Nanobody design against a Pseudanabaena helix-turn-helix domain-containing protein

Target sequence: MNTDTDLESPLMRLRTLRRITQRELADALNVSVTTIKNWESGRSVPTLSIGQFKTLMKTLRIKNIEELPDSFAPQPIEDPPDDD

Starting nanobody, numbered sequentially along the chain: QVQLQESGGGLVQAGGSLRLSCAASGTTISSATVGWYRQAPGKEREFVATIIRDGIILYADSVKGRFTISRDNAKNTVYLQMNSLKPEDTAVYYCAVSRRKGLYDESDYDYWGQGTQVTVSS

The two are predicted to dock like this:
Amino acid sequence: MNTDTDLESPLMRLRTLRRITQRELADALNVSVTTIKNWESGRSVPTLSIGQFKTLMKTLRIKNIEELPDSFAPQPIEDPPDDD
Amino acid sequence: QVQLQESGGGLVQAGGSLRLSCAASGTTISSATVGWYRQAPGKEREFVATIIRDGIILYADSVKGRFTISRDNAKNTVYLQMNSLKPEDTAVYYCAVSRRKGLYDESDYDYWGQGTQVTVSS
């Protein structure tokens, strides 16, 4: 299945859980699609203004700080997501 | 008994650079949210920068591109590299730590340092 992708970006997982494309997220944050791709691949660390960060939280429906992932870069999948 | 000790402040000419340090004891900062705030005379304390745990960095618009926040987990120390300093950067700079999943509001931070003065002359 995903044998060559043992890592998963929490940003990609949250985004796809909400059925939001990379372009839709880029548009909401007023950044390029390439920027979103770089965050999800771990190529760059997300660096945001407070306004962009509030928009990110709202767009991904992260309602409290306990729901915020520690990092958006690809991480080992310790427990399979079962949100669906 | 968490203690934060800022250092590295001082007087510098406009265009210059300073590096602030915040050494933490009584907690491990590697899993914490750490941030810098500043207060100029006659103004309210304002957000400067934060590292939200390990994965997200926020900056105030006024410092983005000039200041860099970083962390050295081995030294349990957070840094603020300030380049291209301007007179309006003159303020007392405070470091702060939230052991929970704090964000960028002052109320999210549990512990604060005493502050270090940065003065930028024109």

All structures and outcomes here are computed predictions, not measurements from an assay.

Trial 1 tests R53→W + K101→Y. Predicted verdict: a large loss. In the starting binder, R53 in CDR2 forms a salt bridge with target D70, and both it and K101 in CDR3 hydrogen-bond to the backbone of target L68. The variant has no reliable placement, perhaps because aromatic rings cannot replace those polar links.

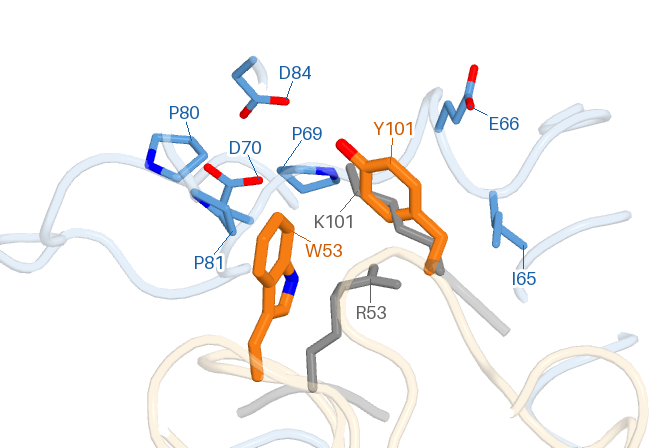
R53→W + K101→Y near target I65, E66 and D70, with old side chains gray, new ones orange and target residues blue. Throughout, dashed lines are the polar contacts of just the one model drawn; some don't hold up in repeat predictions, and the text doesn't count them.

In trial 2, swapping in I56→F is predicted to give a stronger binder. This CDR2 position keeps target L68 and F72 and trades F53 for P46, so the ring may suit that nonpolar patch. This becomes the best design so far.

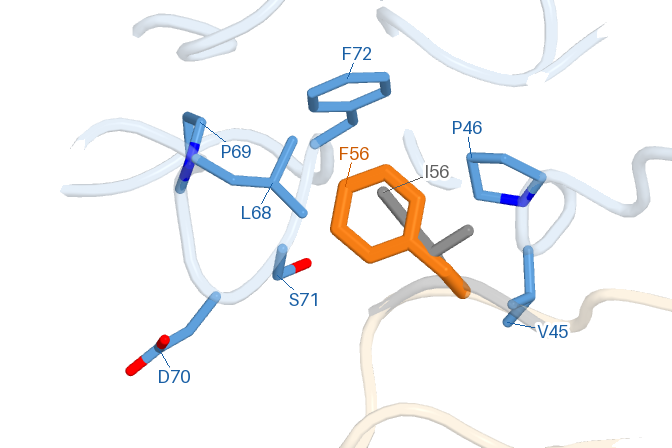
I56→F beside target P46, L68 and F72.

Trial 3 flags D54→N + F56→L as a predicted affinity loss. Binder residue 54 stays peripheral, while the leucine gives up target L68 for L48 and F53. Binder G55 loses its backbone hydrogen bond to target D70, a possible cause that cannot be assigned to either change.

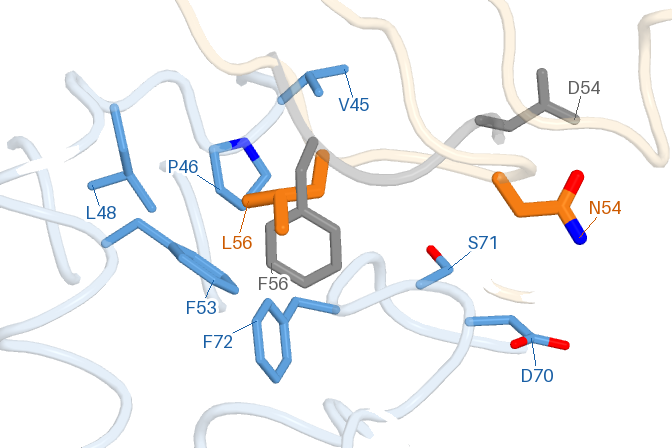
D54→N + F56→L near target P46, F53 and D70.

In trial 4, with G55→V + L58→I in place, the binder is predicted to fall far below the best design so far. The isoleucine adds target I50 to its F53 contact. The valine touches target D70 but lacks glycine's backbone bond to it, suggesting that this version of CDR2 accommodates the branched side chain poorly.

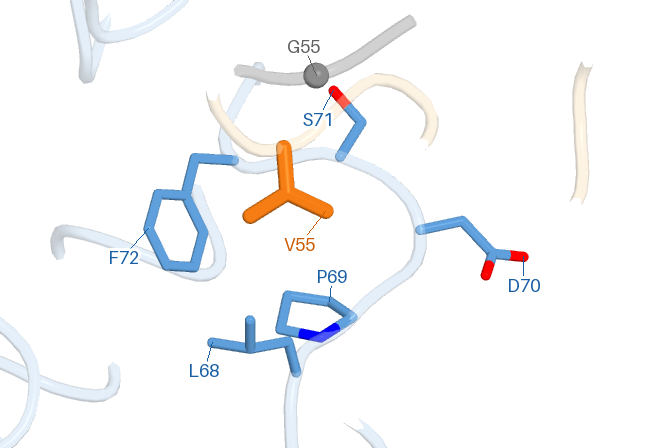
G55→V beside target P69, D70 and S71.

If trial 5's L103→Y + Y104→W is made, binding is expected to worsen. In CDR3, residue 103 keeps target F53 and I65, and residue 104 trades target K54 for I65. The larger rings may displace their neighbours, since binder K101 leaves target I65 and binder G55 loses its backbone bond.

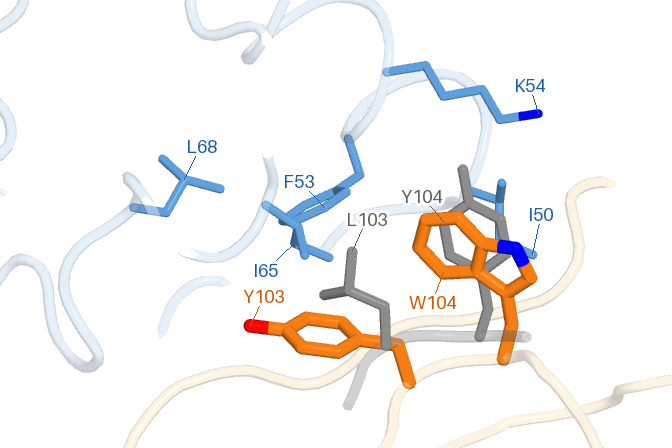
L103→Y + Y104→W near target F53, K54 and I65.

Trial 6 tests G55→M + I57→M + Y59→I. Predicted verdict: a loss. Binder M55 spreads over target L68 through S71, but residue 57 leaves target T47 and residue 59 loses a backbone bond to target I50. The salt bridge from binder R53 also goes, and the added packing apparently cannot compensate.

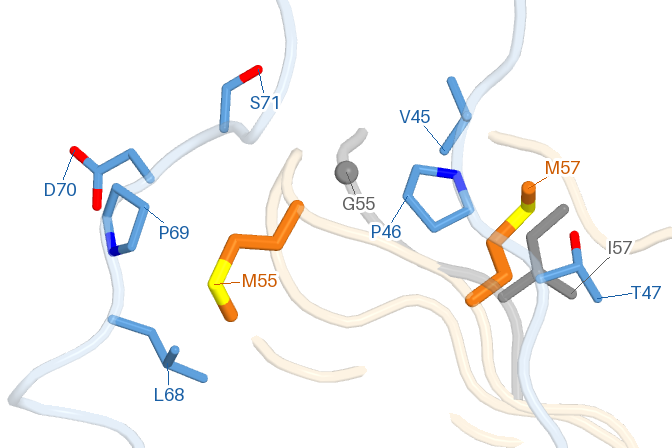
G55→M + I57→M near target V45, T47 and D70.

In trial 7, swapping in F56→L + L58→I + L103→G is predicted to leave binding about equal. Binder L56 gains target F53 and binder I58 gains target I50, while the glycine surrenders nearly all contact with target F53 and I65. These effects may cancel, and the changes are not kept.

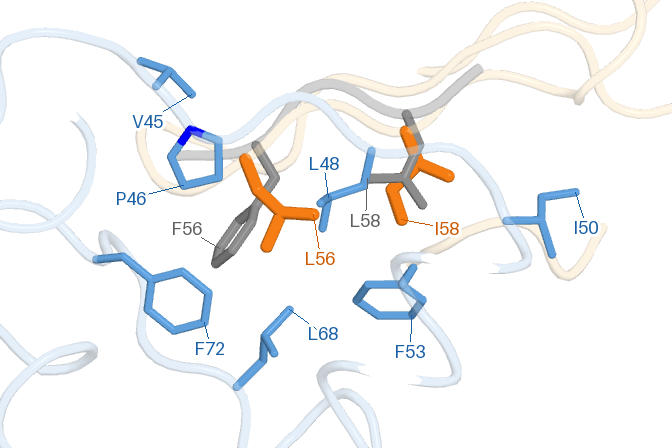
F56→L + L58→I near target I50, F53 and F72.

Trial 9 is not the only way to alter these loops, and trial 8 flags F56→A + K101→P as a large predicted affinity loss. Alanine removes the ring that met target P46, L68 and F72, and proline cannot supply lysine's links to target L68 and D70. Either could matter, but no dependable complex is modelled.

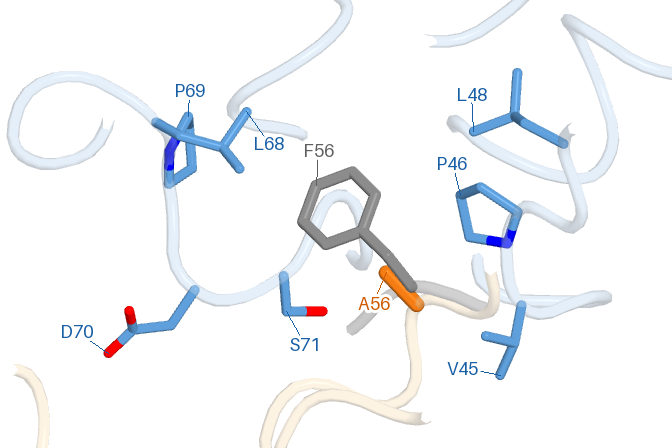
F56→A laid onto the earlier design's pose, near target P46 and L68.

In trial 9, with G55→V + F56→L + L58→I in place, the binder is predicted to outperform the best design so far, and replaces it. Binder V55 keeps the backbone bond to target D70 while nestling against L68, P69, S71 and F72. The new leucine reaches the target's helical F53 and L56, and the isoleucine adds target I50. Only F56→L separates this design from trial 4, so the valine may need a smaller neighbour to settle.

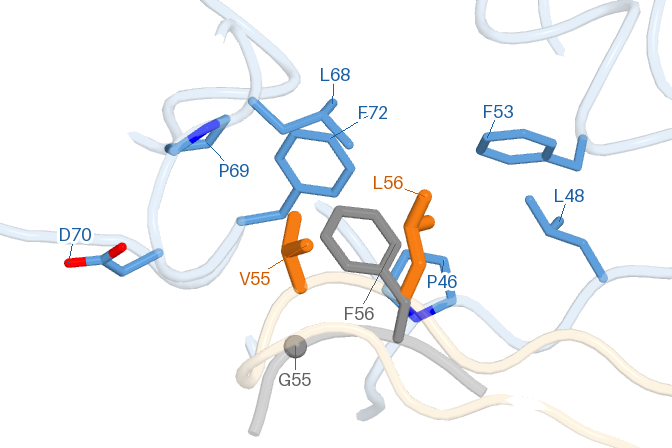
G55→V + F56→L near target F53, D70 and F72.

If trial 10's I52→W + I57→N + L103→F is made, binding is expected to be much worse. Binder residue 52 leaves target I65, and N57 keeps its backbone bonds but loses nonpolar contact with target V45 and T47. Binder R53 also loses its bonds to the target backbone. Together these probably outweigh the phenylalanine's added contact with target L68.

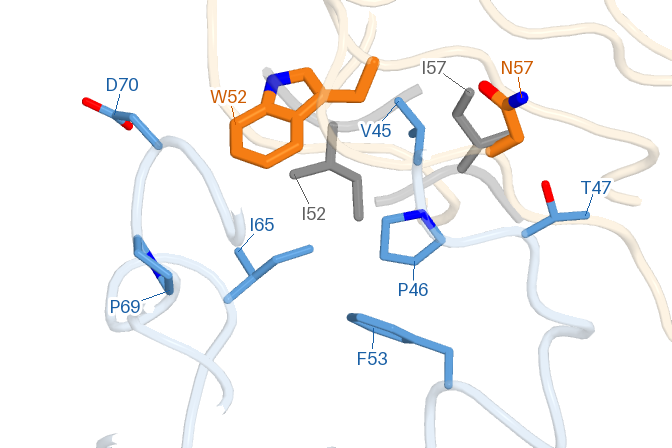
I52→W + I57→N near target V45, T47 and I65.

Trial 11 tests I52→V. Predicted verdict: a loss. One carbon shorter, this CDR2 side chain no longer reaches target I65, and binder R53 loses its hydrogen bonds to the backbone of target I65, L68 and P69. Isoleucine may therefore help position the adjacent arginine.

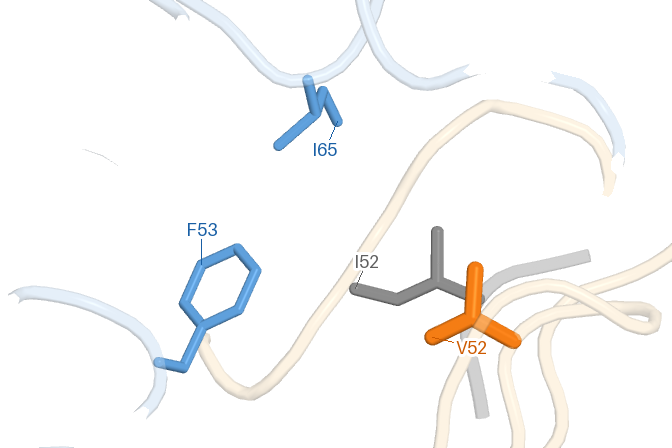
I52→V near target F53 and I65.

In trial 12, swapping in D54→N + V55→H is predicted to give a weaker binder. Residue 54 loses its backbone bond to target D70. The histidine hydrogen-bonds to target S71 but abandons L68, P69 and F72, plausibly a poor exchange on a largely nonpolar surface.

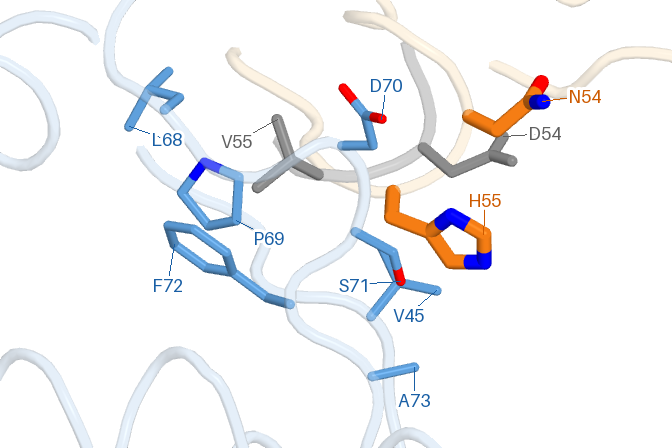
D54→N + V55→H beside target D70, S71 and F72.

Trial 13 flags V55→Y + I57→L + L103→M as a predicted affinity loss. The tyrosine touches more of the target, yet binder residues 54 and 55 lose their backbone bonds to target D70. Binder L57 drops target T47, while M103 keeps the same partners. Backbone fit seems to matter more than added bulk.

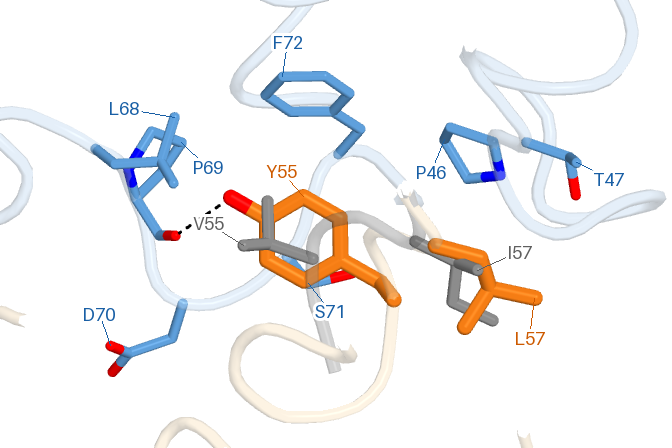
V55→Y + I57→L near target P46, T47 and D70.

In trial 14, with I52→T + I58→R + L103→F in place, the binder is predicted to trail the best design so far by a wide margin. The isoleucines had covered target I65, I50 and F53, where polar or charged replacements may be costly to bury. The variant's placement is too uncertain to check this.

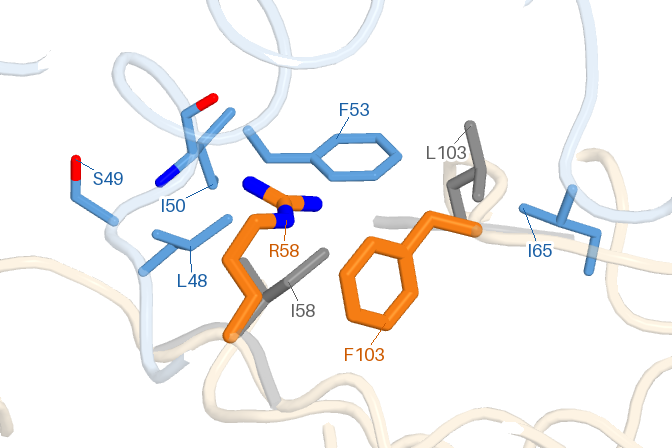
I58→R + L103→F laid onto the earlier design's pose, near target I50, F53 and I65.

If trial 15's V55→I + L56→V + I58→Y is made, weaker binding is expected. Binder I55 keeps valine's packing but not its backbone bond to target D70. The shorter binder V56 gains target L48 but loses target L56 and F72. The tyrosine also reaches target L48, apparently without making up the difference.

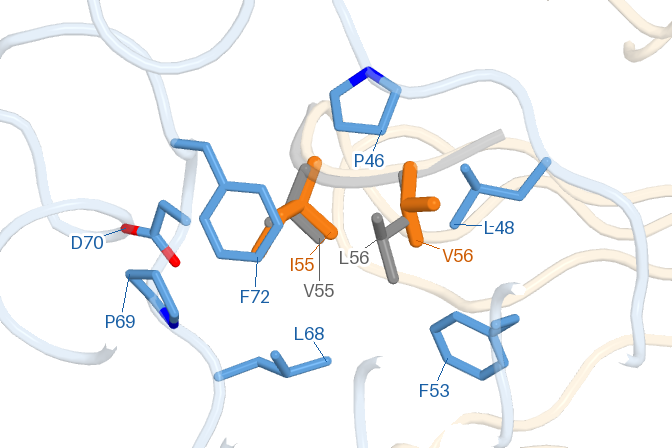
V55→I + L56→V near target L48, D70 and F72.

Trial 16 tests T33→L + V55→F. Predicted verdict: a large loss. Residue 33 in CDR1 only grazes target I65 before and after. The phenylalanine shifts from target L68 and P69 toward P46, and the backbone bonds to target D70 disappear, suggesting that the ring is too bulky here.

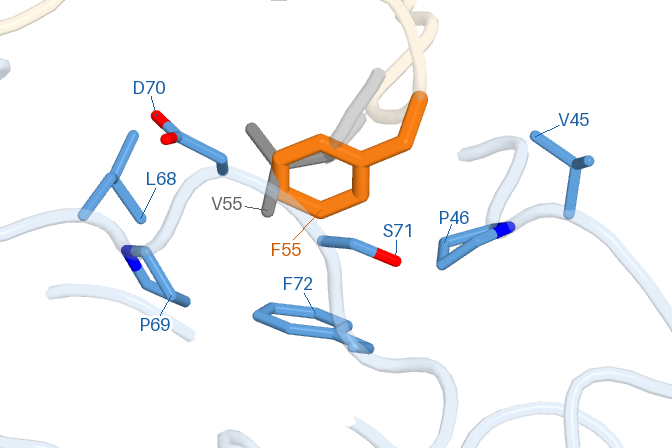
V55→F near target P46, D70 and F72.

In trial 17, swapping in T33→M + V55→F + K101→Y is predicted to give a far weaker binder. Binder M33 and Y101 both gain contact with target I65, but residues 54 and 55 again lose their backbone bonds to target D70. The repeat implicates phenylalanine without isolating it.

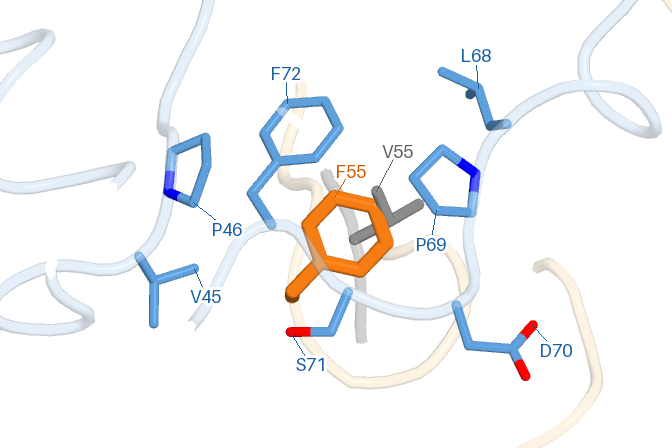
V55→F beside target P69, D70 and S71.

Trial 18 flags L103→G + Y104→M as a predicted affinity gain. The glycine largely vacates target F53 and I65, and the methionine covers both, leaving tyrosine's contacts with target I50 and K54. Framework K64 on the binder trades a hydrogen bond to target Q52 for contact with L48 and S49. Glycine may make room for the flexible methionine, though neither change is tested alone. Both are kept.

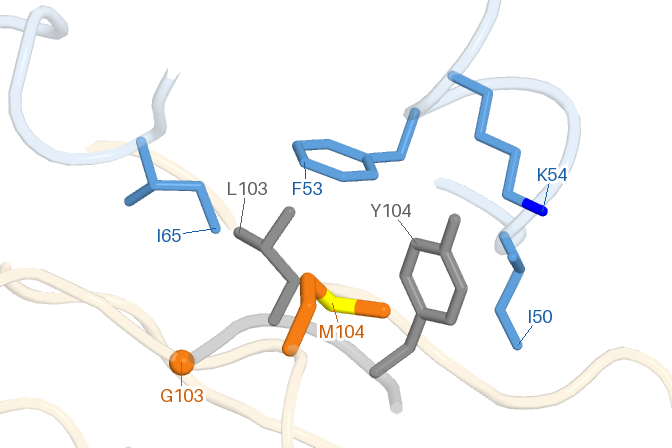
L103→G + Y104→M near target I50, F53, K54 and I65.

The best design overall carries G55→V + I56→L + L58→I + L103→G + Y104→M relative to the start. It is predicted to bind far better, and its interface is modelled with confidence.

Final sequence: QVQLQESGGGLVQAGGSLRLSCAASGTTISSATVGWYRQAPGKEREFVATIIRDVLIIYADSVKGRFTISRDNAKNTVYLQMNSLKPEDTAVYYCAVSRRKGGMDESDYDYWGQGTQVTVSS

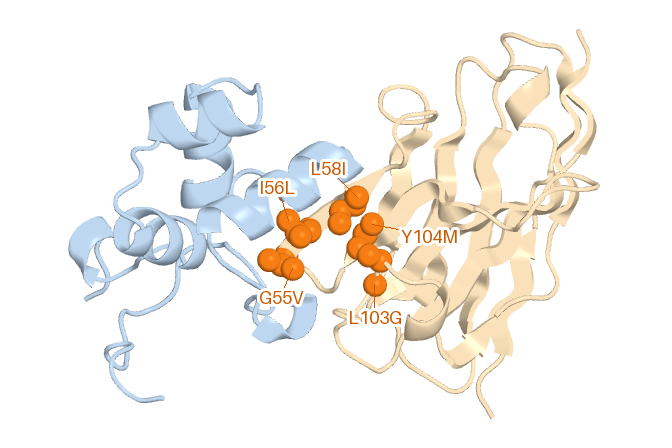
The final complex, with the target pale blue, the binder pale orange and side chains that differ from the start as orange spheres.

The predictions favor an interface carried by CDR2. Binder I57 and Y59 pair with the target backbone at P46, L48 and I50, binder D54 and V55 bond to the backbone of target D70, and binder R53 supplies a salt bridge to that aspartate. Around these links they favor medium-sized aliphatic side chains on the binder: I52 against target I65, V55 together with L56, and I58 against target I50 and F53. In CDR3, they favor M104 alongside G103 to cover target F53 and I65.

Designs are predicted to fare worse with a shortened residue 52, a ring at 55, V55 beside F56, or enlarged rings at 103 and 104, as are combinations that remove R53 or put polar side chains at 57 or 58. Most of this evidence comes from grouped changes, but extra packing repeatedly fails to pay when the backbone bonds to target D70 are lost.